Tuning a minibinder against a Burkholderiales N-acetyltransferase

The chemical problem at this site is that there is little conventional hydrophobic surface to grip. The target, an N-acetyltransferase from Burkholderiales, presents strands, adjoining loops and a bit of helix, with a few nonpolar side chains scattered among polar and charged ones. A binder has to cover the nonpolar patches without stranding the polar groups beside them. All structures and effects described here are computed predictions, judged at the binding interface, and none is a measurement.

Target sequence: MNEHKAQDRIVHEASPTHGVFFIEREGTRVAELTYQRGPKFATIDHTWVDDAMRGTGAGRRLVDAAVAWARTEQVKLRPVCSFARAVLQRVPEYSDVL

Starting binder: QNKEEYERYKRIYLKYKELFDKMKTEDEAEELWVDFIEEMSKAGRPSEDKQKFFDLGAKEVLKVIAKIKLEKALQ

Folding the sequences together gives this model.
């Protein structure tokens, strides 16, 4: 469509058992967050942001997307990767999905 | 290498498969599932082989929870 200046669209690819939220730039994945669905929880097992995306808020935006998804799906999140854990612990408004 | 990663994931899966058999409550099984994912996450980057073992682990936790629910229903 048009040029996005500093931010790119988040894409969600999901199956019944796991999923990924990711950002692409020019056909290259530059940030991603993955989760594994269990009976009660979706467990965030991996968060990665390319060095070129550092300082852009990409990691936080991926966690925000996962939280919005968890609310829609009425599932709880468990972060086992350090970045997602830090965000979810620091943002009190996300306590409803923990 | 690919074979080394596969064997690492297999070792973790087999360990947790045994531990799941010892769970007595659904809450214990759910927490063990989170522990399994955490150990797998530290063992390497996402890959098709890793996801296959996540899927196998998911089947184990569902089996154990079903067993626990049945045992409760028969009491």
């Amino acid at each position: 469509m048009n040029e996005h200046k500093a931010q790119d669209r988040i894409v969600h690819e999901a199956s019944p058992t796991h999923g990924v939220f990711f950002i692409e730039r020019e056909g290259t994945r530059v940030a991603e967050l993955t989760y594994q669905r269990g009976p009660k929880f979706a467990t965030i097992d991996h968060t990665w942001v390319d060095d070129a995306m550092r300082g852009t808020g990409a990691g936080r935006r991926l966690v925000d997307a996962a939280v919005a998804w968890a609310r829609t799906e009425q599932v709880k999140l468990r972060p086992v990767c350090s970045f997602a854990r830090a965000v979810l612990q620091r943002v009190p408004e996300y306590s409803d999905v923990l | 290498q690919n074979k080394e990663e596969y064997e690492r994931y297999k070792r973790i899966y087999l360990k947790y498969k045994e531990l799941f058999d010892k769970m007595k409550t659904e809450d214990e099984a759910e927490e063990l599932w989170v522990d399994f994912i955490e150990e797998m996450s530290k063992a390497g980057r996402p890959s098709e082989d890793k996801q296959k073992f996540f899927d196998l682990g998911a089947k184990e936790v569902l089996k154990v929870i079903a067993k626990i629910k049945l045992e409760k229903a028969l009491q």

Residues belong to the binder unless marked as the target's. On helix 2, D27 forms a salt bridge with target K40, E30 and W33 lie along the target's R37 to F41 stretch, V34 meets target R78, I37 rests on target Q36 and T43, and E38 pairs with target R85. P46, in the following loop, sits against target H46. On helix 3, Q51 hydrogen bonds to target H18 and Q36, F54 covers target Q36 and D45, and V61 and I65 touch target P39. This design is the current lead to begin with, and each trial is built on and compared with the current lead.

1. S41->A + P46->D is predicted to weaken binding greatly. S41 only grazes target D45 and V80, and alanine keeps just the faint touch on D45. D46 still lies against target H46, but it brings a negative charge close to target E32 and D45, and V61 loses target P39. Charge repulsion is a plausible cause, though the two changes are not separated. Both are dropped.

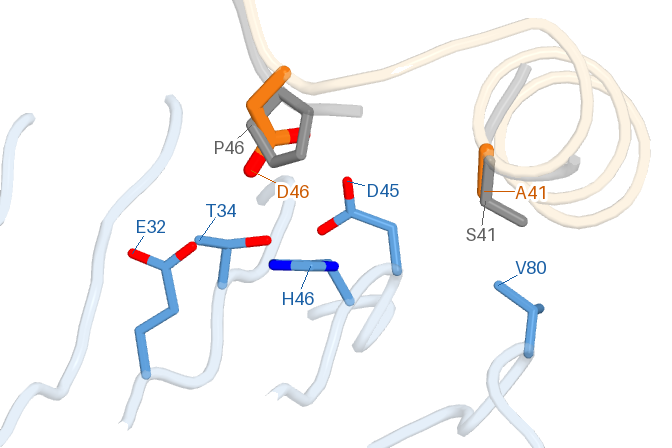
P46->D and S41->A near target E32, D45, H46 and V80, with old side chains in gray, new ones in orange and target residues in blue. Throughout, dashed lines are the polar contacts of just the one model drawn; the discussion ignores those that don't recur across predictions.

2. E30->S + L62->M is computed to be favorable, and this becomes the current lead. Serine stays against target K40 and F41 but gives up glutamate's contact with target P39 and its hydrogen bond to the K40 backbone. Methionine settles onto that proline, which leucine hardly reached. W33 gains target Q36 and P39, and E31 forms a salt bridge with target R78. A smaller residue at 30 and a flexible nonpolar one at 62 may let the loop nestle closer, but the credit belongs to the pair.

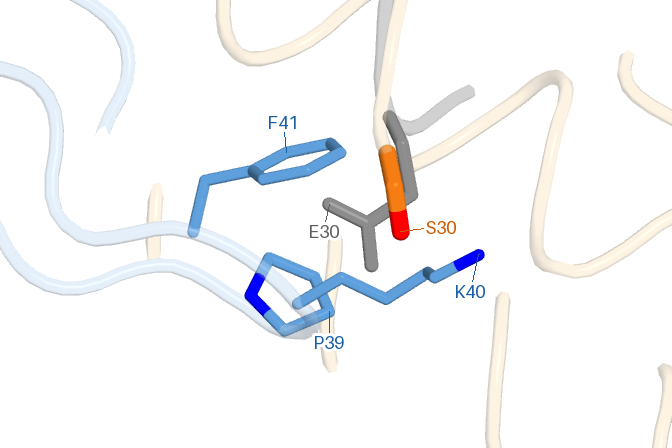
E30->S beside target P39, K40 and F41.

3. With V34->K + I37->T, predicted binding weakens sharply. K34 keeps valine's contacts with target F41 and R78, but now sets a positive charge beside an arginine. T37 gains a hydrogen bond to target T43 and loses isoleucine's contact with target Q36. The E38 salt bridge to target R85 and the Q51 hydrogen bond to target H18 also go, as does W33's contact with target T43. Making both nonpolar positions polar seems to cost far more than one new bond returns.

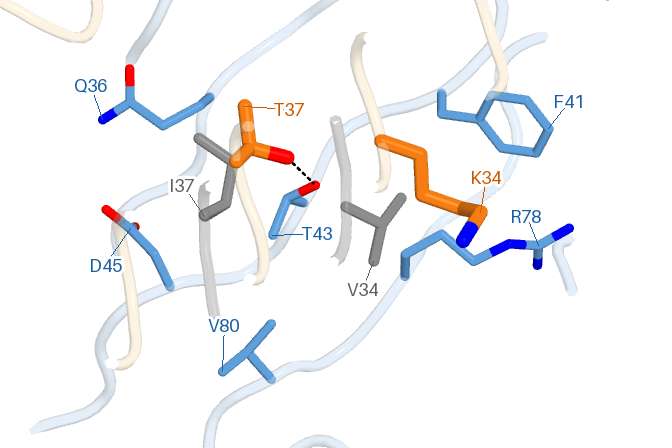
I37->T and V34->K among target Q36, F41, T43, R78 and V80.

4. E38->M + Q51->W is computed to be strongly unfavorable. Both new residues still find something to lean on, M38 on target V80 and W51 on target H18. What disappears is the polar part: the salt bridge to target R85 and the hydrogen bonds to target H18 and Q36. F54 also comes off target D45. Nonpolar bulk appears to be a poor substitute in at least one of these places.

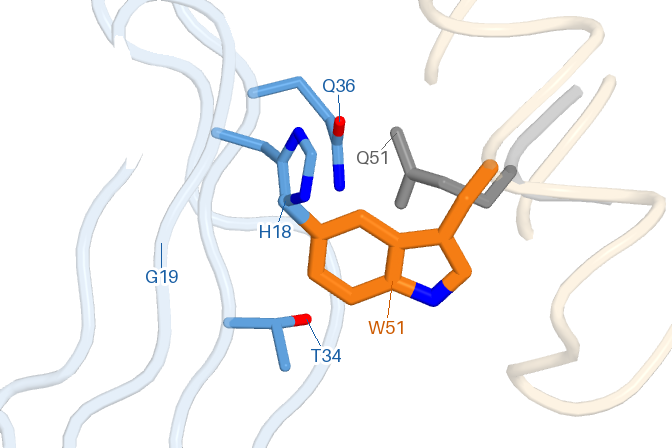
Q51->W next to target H18, T34 and Q36.

5. I37->H + F54->H also brings a large predicted weakening of binding. H37 retains target Q36 and T43 and adds a hydrogen bond to T43, while H54 keeps Q36 but loses target D45. Further away, W33 leaves target P39 and D55 loses its hydrogen bond to target T17. The likely lesson is that a polar target surface does not automatically want polar partners, since the original side chains cover it without having to shed tightly held water themselves.

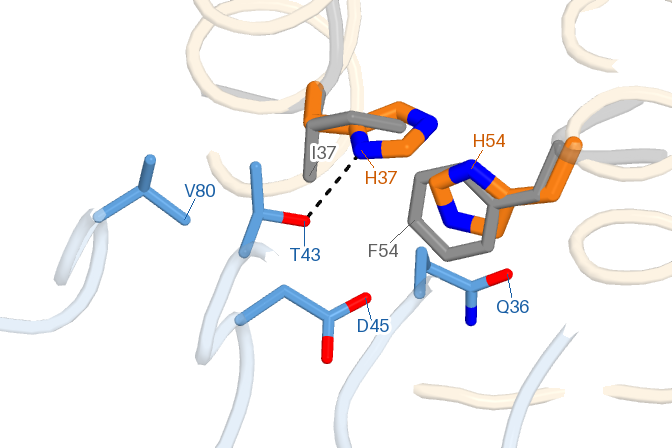
I37->H and F54->H with target Q36, T43, D45 and V80.

6. A58->Y leaves predicted binding about the same. Alanine scarcely reaches target R37, whereas tyrosine spreads over target T17, R37 and G38. In exchange, W33 loses target Q36 and T43, and F54 loses target D45. The new surface may simply offset what is given up elsewhere, and the current lead keeps its alanine.

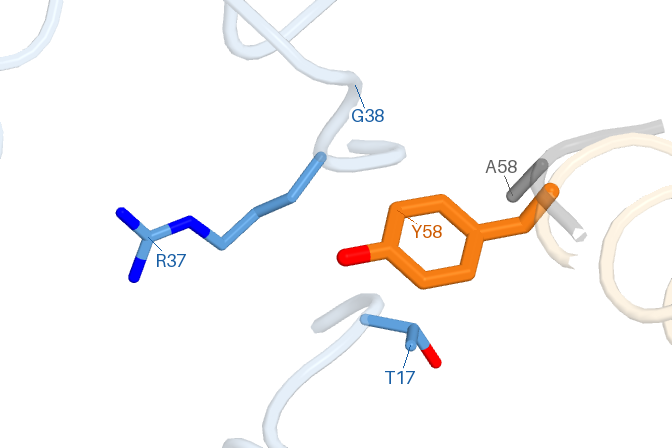
A58->Y by target T17, R37 and G38.

7. I37->R + P46->V is computed to be highly unfavorable. The variant cannot be placed on the target with confidence, so there are no reliable new contacts to explain the result. Arginine may be too long and too charged for isoleucine's spot on target Q36 and T43, and losing proline may loosen the loop at target H46, but both ideas are conjecture.

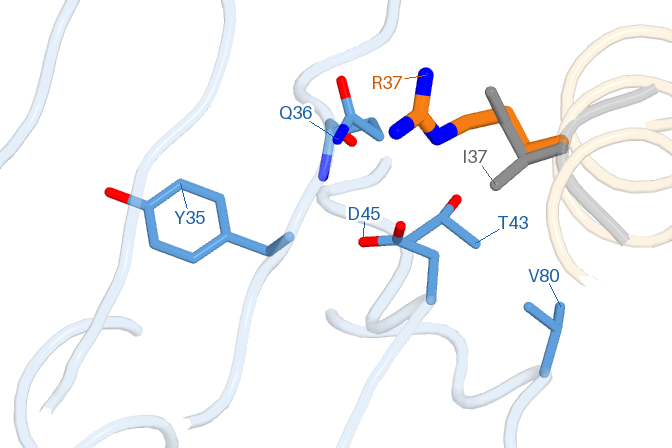
I37->R, laid onto the current lead's pose, near target Y35, Q36, T43, D45 and V80.

8. V34->L is predicted to weaken binding. Valine touches target F41 and R78, while leucine keeps R78 but trades F41 for target T43. I37 picks up target D45, yet S30 loses F41 and the salt bridge from E31 to R78 breaks. One extra carbon and a different branch point seem enough to disturb the neighbors, so valine stays.

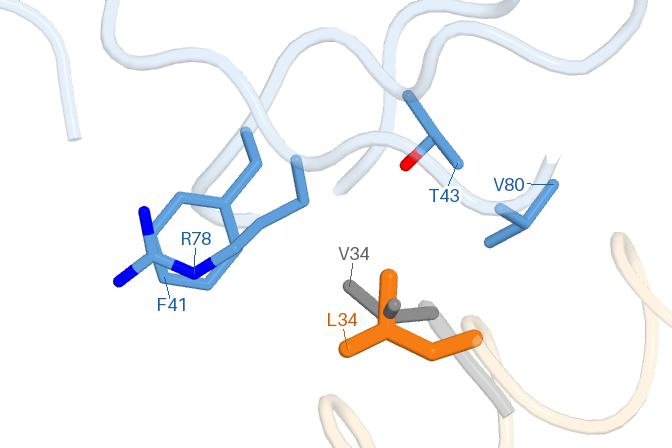
V34->L amid target F41, T43, R78 and V80.

9. For S30->G + S41->K, the computed effect is very unfavorable. Glycine gives up serine's hold on target K40 and only brushes target F41. K41 hydrogen bonds to the backbone of target D45 but makes no salt bridge with its side chain. W33 also loses target P39, and F54 loses D45. Glycine tends to destabilize helices and lysine may crowd this spot, so either could be responsible.

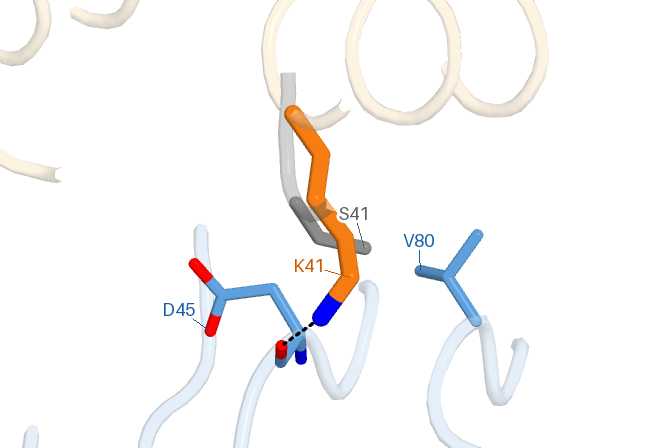
S41->K near target D45 and V80.

10. S41->V makes no appreciable difference to predicted binding. Valine turns serine's glancing contacts with target D45 and V80 into real packing, while E26 gains target K40 and V34 gains target T43. The contacts do not explain why this brings no benefit. Serine is retained.

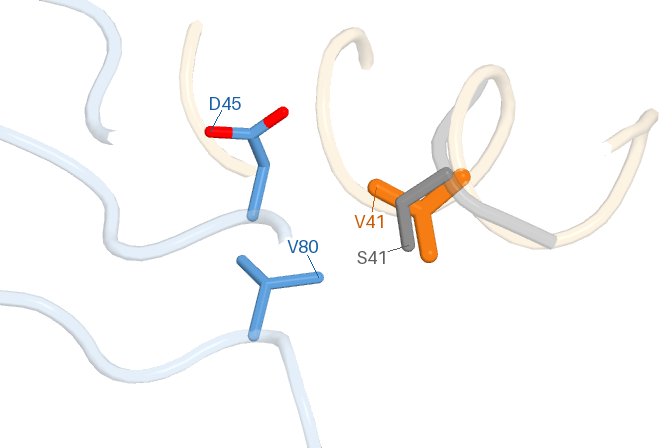
S41->V beside target D45 and V80.

11. E26->D + Q51->N is predicted to weaken binding substantially. Each change keeps the functional group and removes one methylene, and neither shorter residue holds a steady contact. E26 was only skimming target K40, but Q51 was hydrogen bonding to target H18 and Q36, which makes lost reach at 51 the likelier explanation. F54's contact with target D45 and D55's bond to target T17 vanish too.

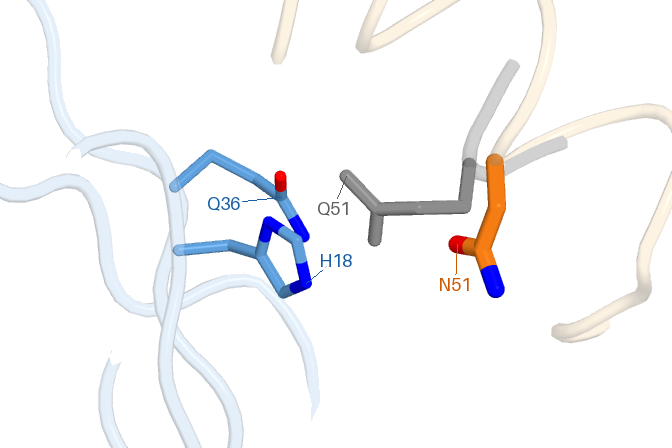
Q51->N with target H18 and Q36.

12. I37->V + A58->Y is predicted to strengthen binding, and both changes enter the current lead. V37 keeps target Q36 and T43 with one carbon fewer, and Y58 again covers target T17, R37 and G38. S41 now rests on target D45, although S30 loses target F41 and W33 loses Q36 and T43. Tyrosine alone was neutral in trial 6, so valine makes the difference in this setting, perhaps by letting the helices seat better around the added ring. Whether it would help without tyrosine is untested.

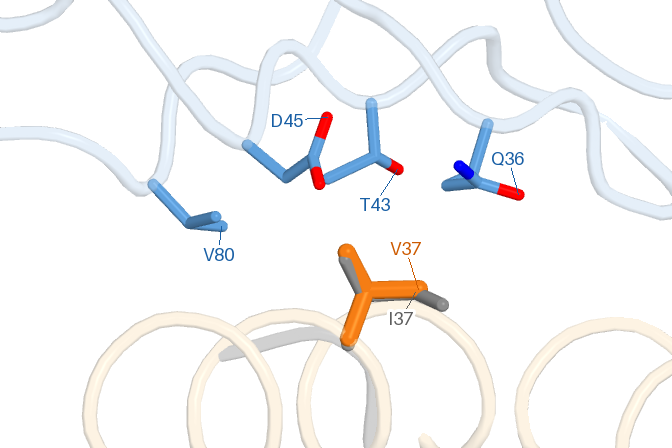
I37->V near target Q36, T43, D45 and V80.

13. E38->I is computed to be unfavorable. Isoleucine still touches target V80 but cannot form the salt bridge with target R85. V37 also slips off target Q36, and S41 off target D45. With no second change to confuse matters, this suggests that a nonpolar group is a poor neighbor for that arginine.

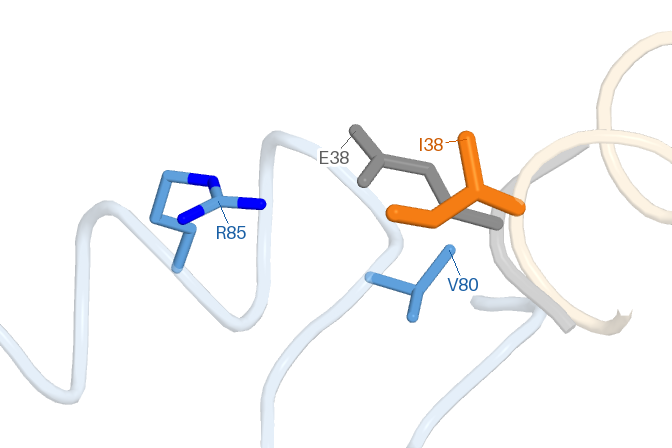
E38->I by target V80 and R85.

14. Predicted binding is essentially unchanged by E38->D. Aspartate keeps target V80 but makes no salt bridge with target R85. E31 gains target F41, and S41 loses a hydrogen bond to the backbone of target D45. The bridge itself is therefore dispensable here, and the contrast with isoleucine suggests that a negative charge in the vicinity is enough. The current lead keeps glutamate.

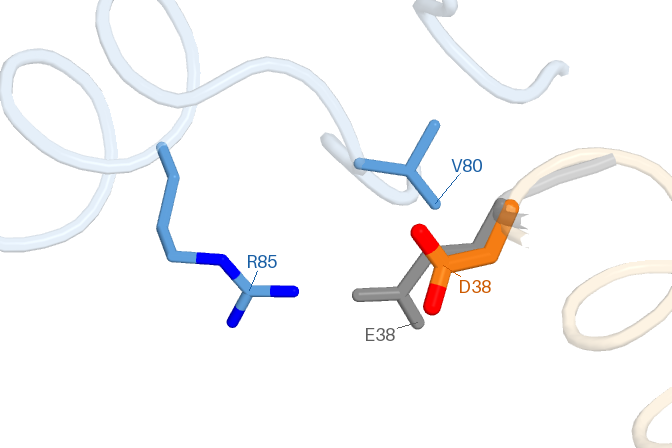
E38->D by target V80 and R85.

15. K3->R is computed to be roughly neutral and is not kept. This position on helix 1 has no lasting contact with the target as either residue, and the charge is the same. Y58 loses target R37, with no obvious link to so distant a change.

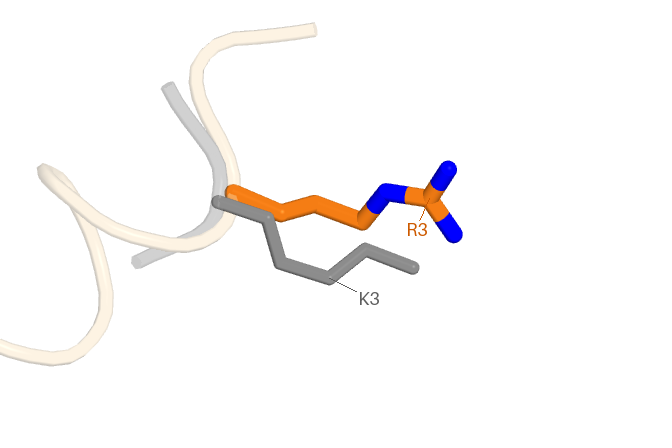
K3->R, with no target residue near enough to be drawn.

16. Q51->I + F54->A is predicted to weaken binding severely. Isoleucine cannot make glutamine's hydrogen bonds and barely reaches target H18, while alanine all but uncovers target Q36. S41 loses its hold on target D45 as well. W33 gains target Q36 and T43, and V34 gains T43, but these apparently cannot replace two neighboring supports on helix 3.

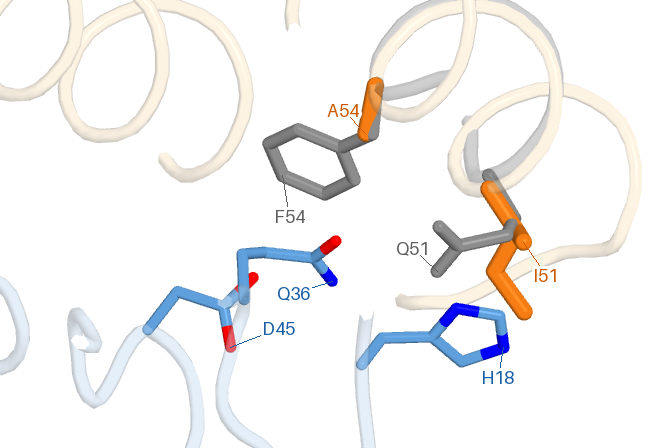
Q51->I and F54->A near target H18, Q36 and D45.

17. W33->H is computed to be favorable and joins the current lead. The smaller ring keeps target G38 and P39 and lets go of target R37, which Y58 already covers. Meanwhile E31 gains target F41 and F54 regains target D45. Tryptophan may have been bulkier than necessary with tyrosine on the same stretch, and histidine may let the neighbors close in.

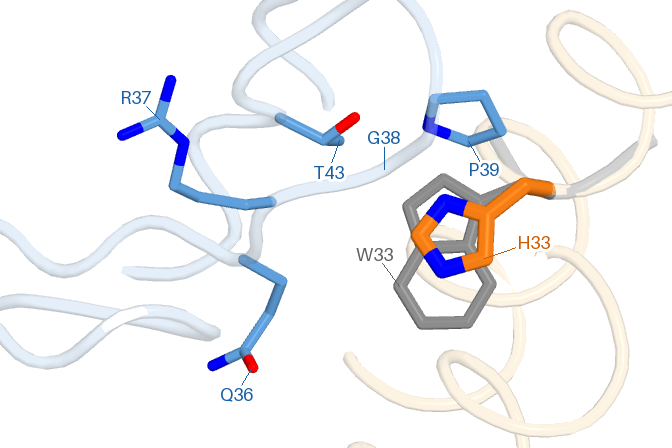
W33->H alongside target Q36, R37, G38, P39 and T43.

18. E38->V + M62->V causes a large predicted weakening of binding. V38 keeps target V80 but removes the charge facing target R85. V62 has no steady contact where methionine lay on target P39, and H33 loses both target G38 and P39. The change at 38 echoes trial 13, and the loosened grip on the loop may account for the greater damage. Neither is kept.

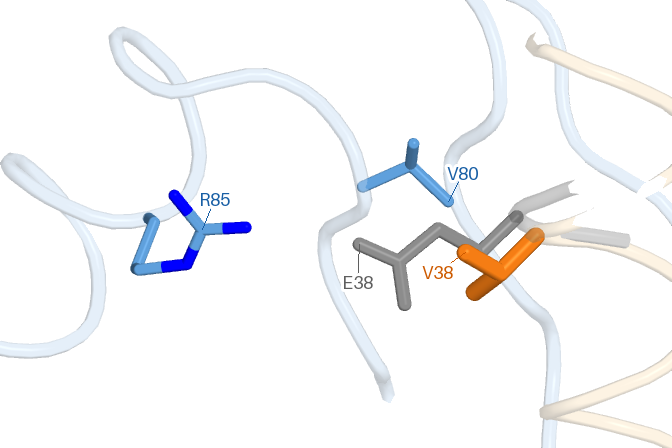
E38->V by target V80 and R85.

The best design overall is the one from trial 17, carrying E30->S + W33->H + I37->V + A58->Y + L62->M. Its interface is confidently modelled, and it is predicted to bind much more strongly than the start.

Final binder: QNKEEYERYKRIYLKYKELFDKMKTEDEASELHVDFVEEMSKAGRPSEDKQKFFDLGYKEVMKVIAKIKLEKALQ

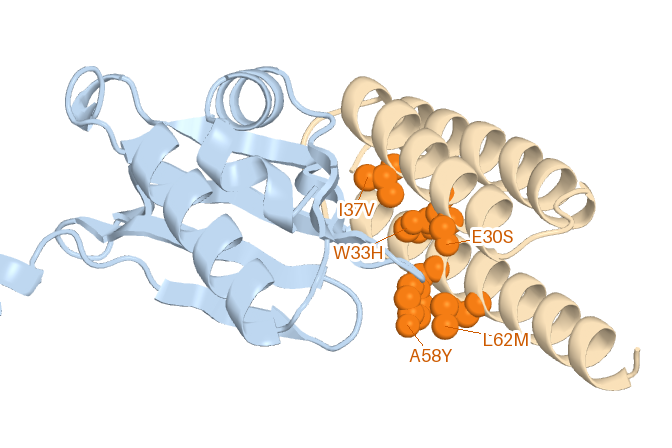
The whole final complex, with the target in pale blue, the binder in pale orange and side chains that differ from the start as orange spheres.

The predictions favor a binder that wraps the target's G38 to K40 loop and keeps compact side chains against the strands. Around the loop, that means a small residue such as serine at 30, a modest ring at 33, and nonpolar V61, M62 and I65 on target P39. Tyrosine at 58 covers target T17, R37 and G38, though its benefit appears only alongside V37. On the strands, valine suits both 34 and 37, with F54 over target Q36 and D45 and P46 against target H46.

The polar contacts to preserve are Q51 with target H18 and Q36, and an acid at 38 near target R85. D27, E31 and D55 also pair with target K40, R78 and T17, but were never varied. The clearest things to avoid are leucine at 34 and a nonpolar residue at 38. On weaker evidence from paired changes, the predictions also disfavor polar or charged residues at 37, lysine at 34 or 41, glycine at 30, an acid at 46, valine at 62, and replacing Q51 or F54.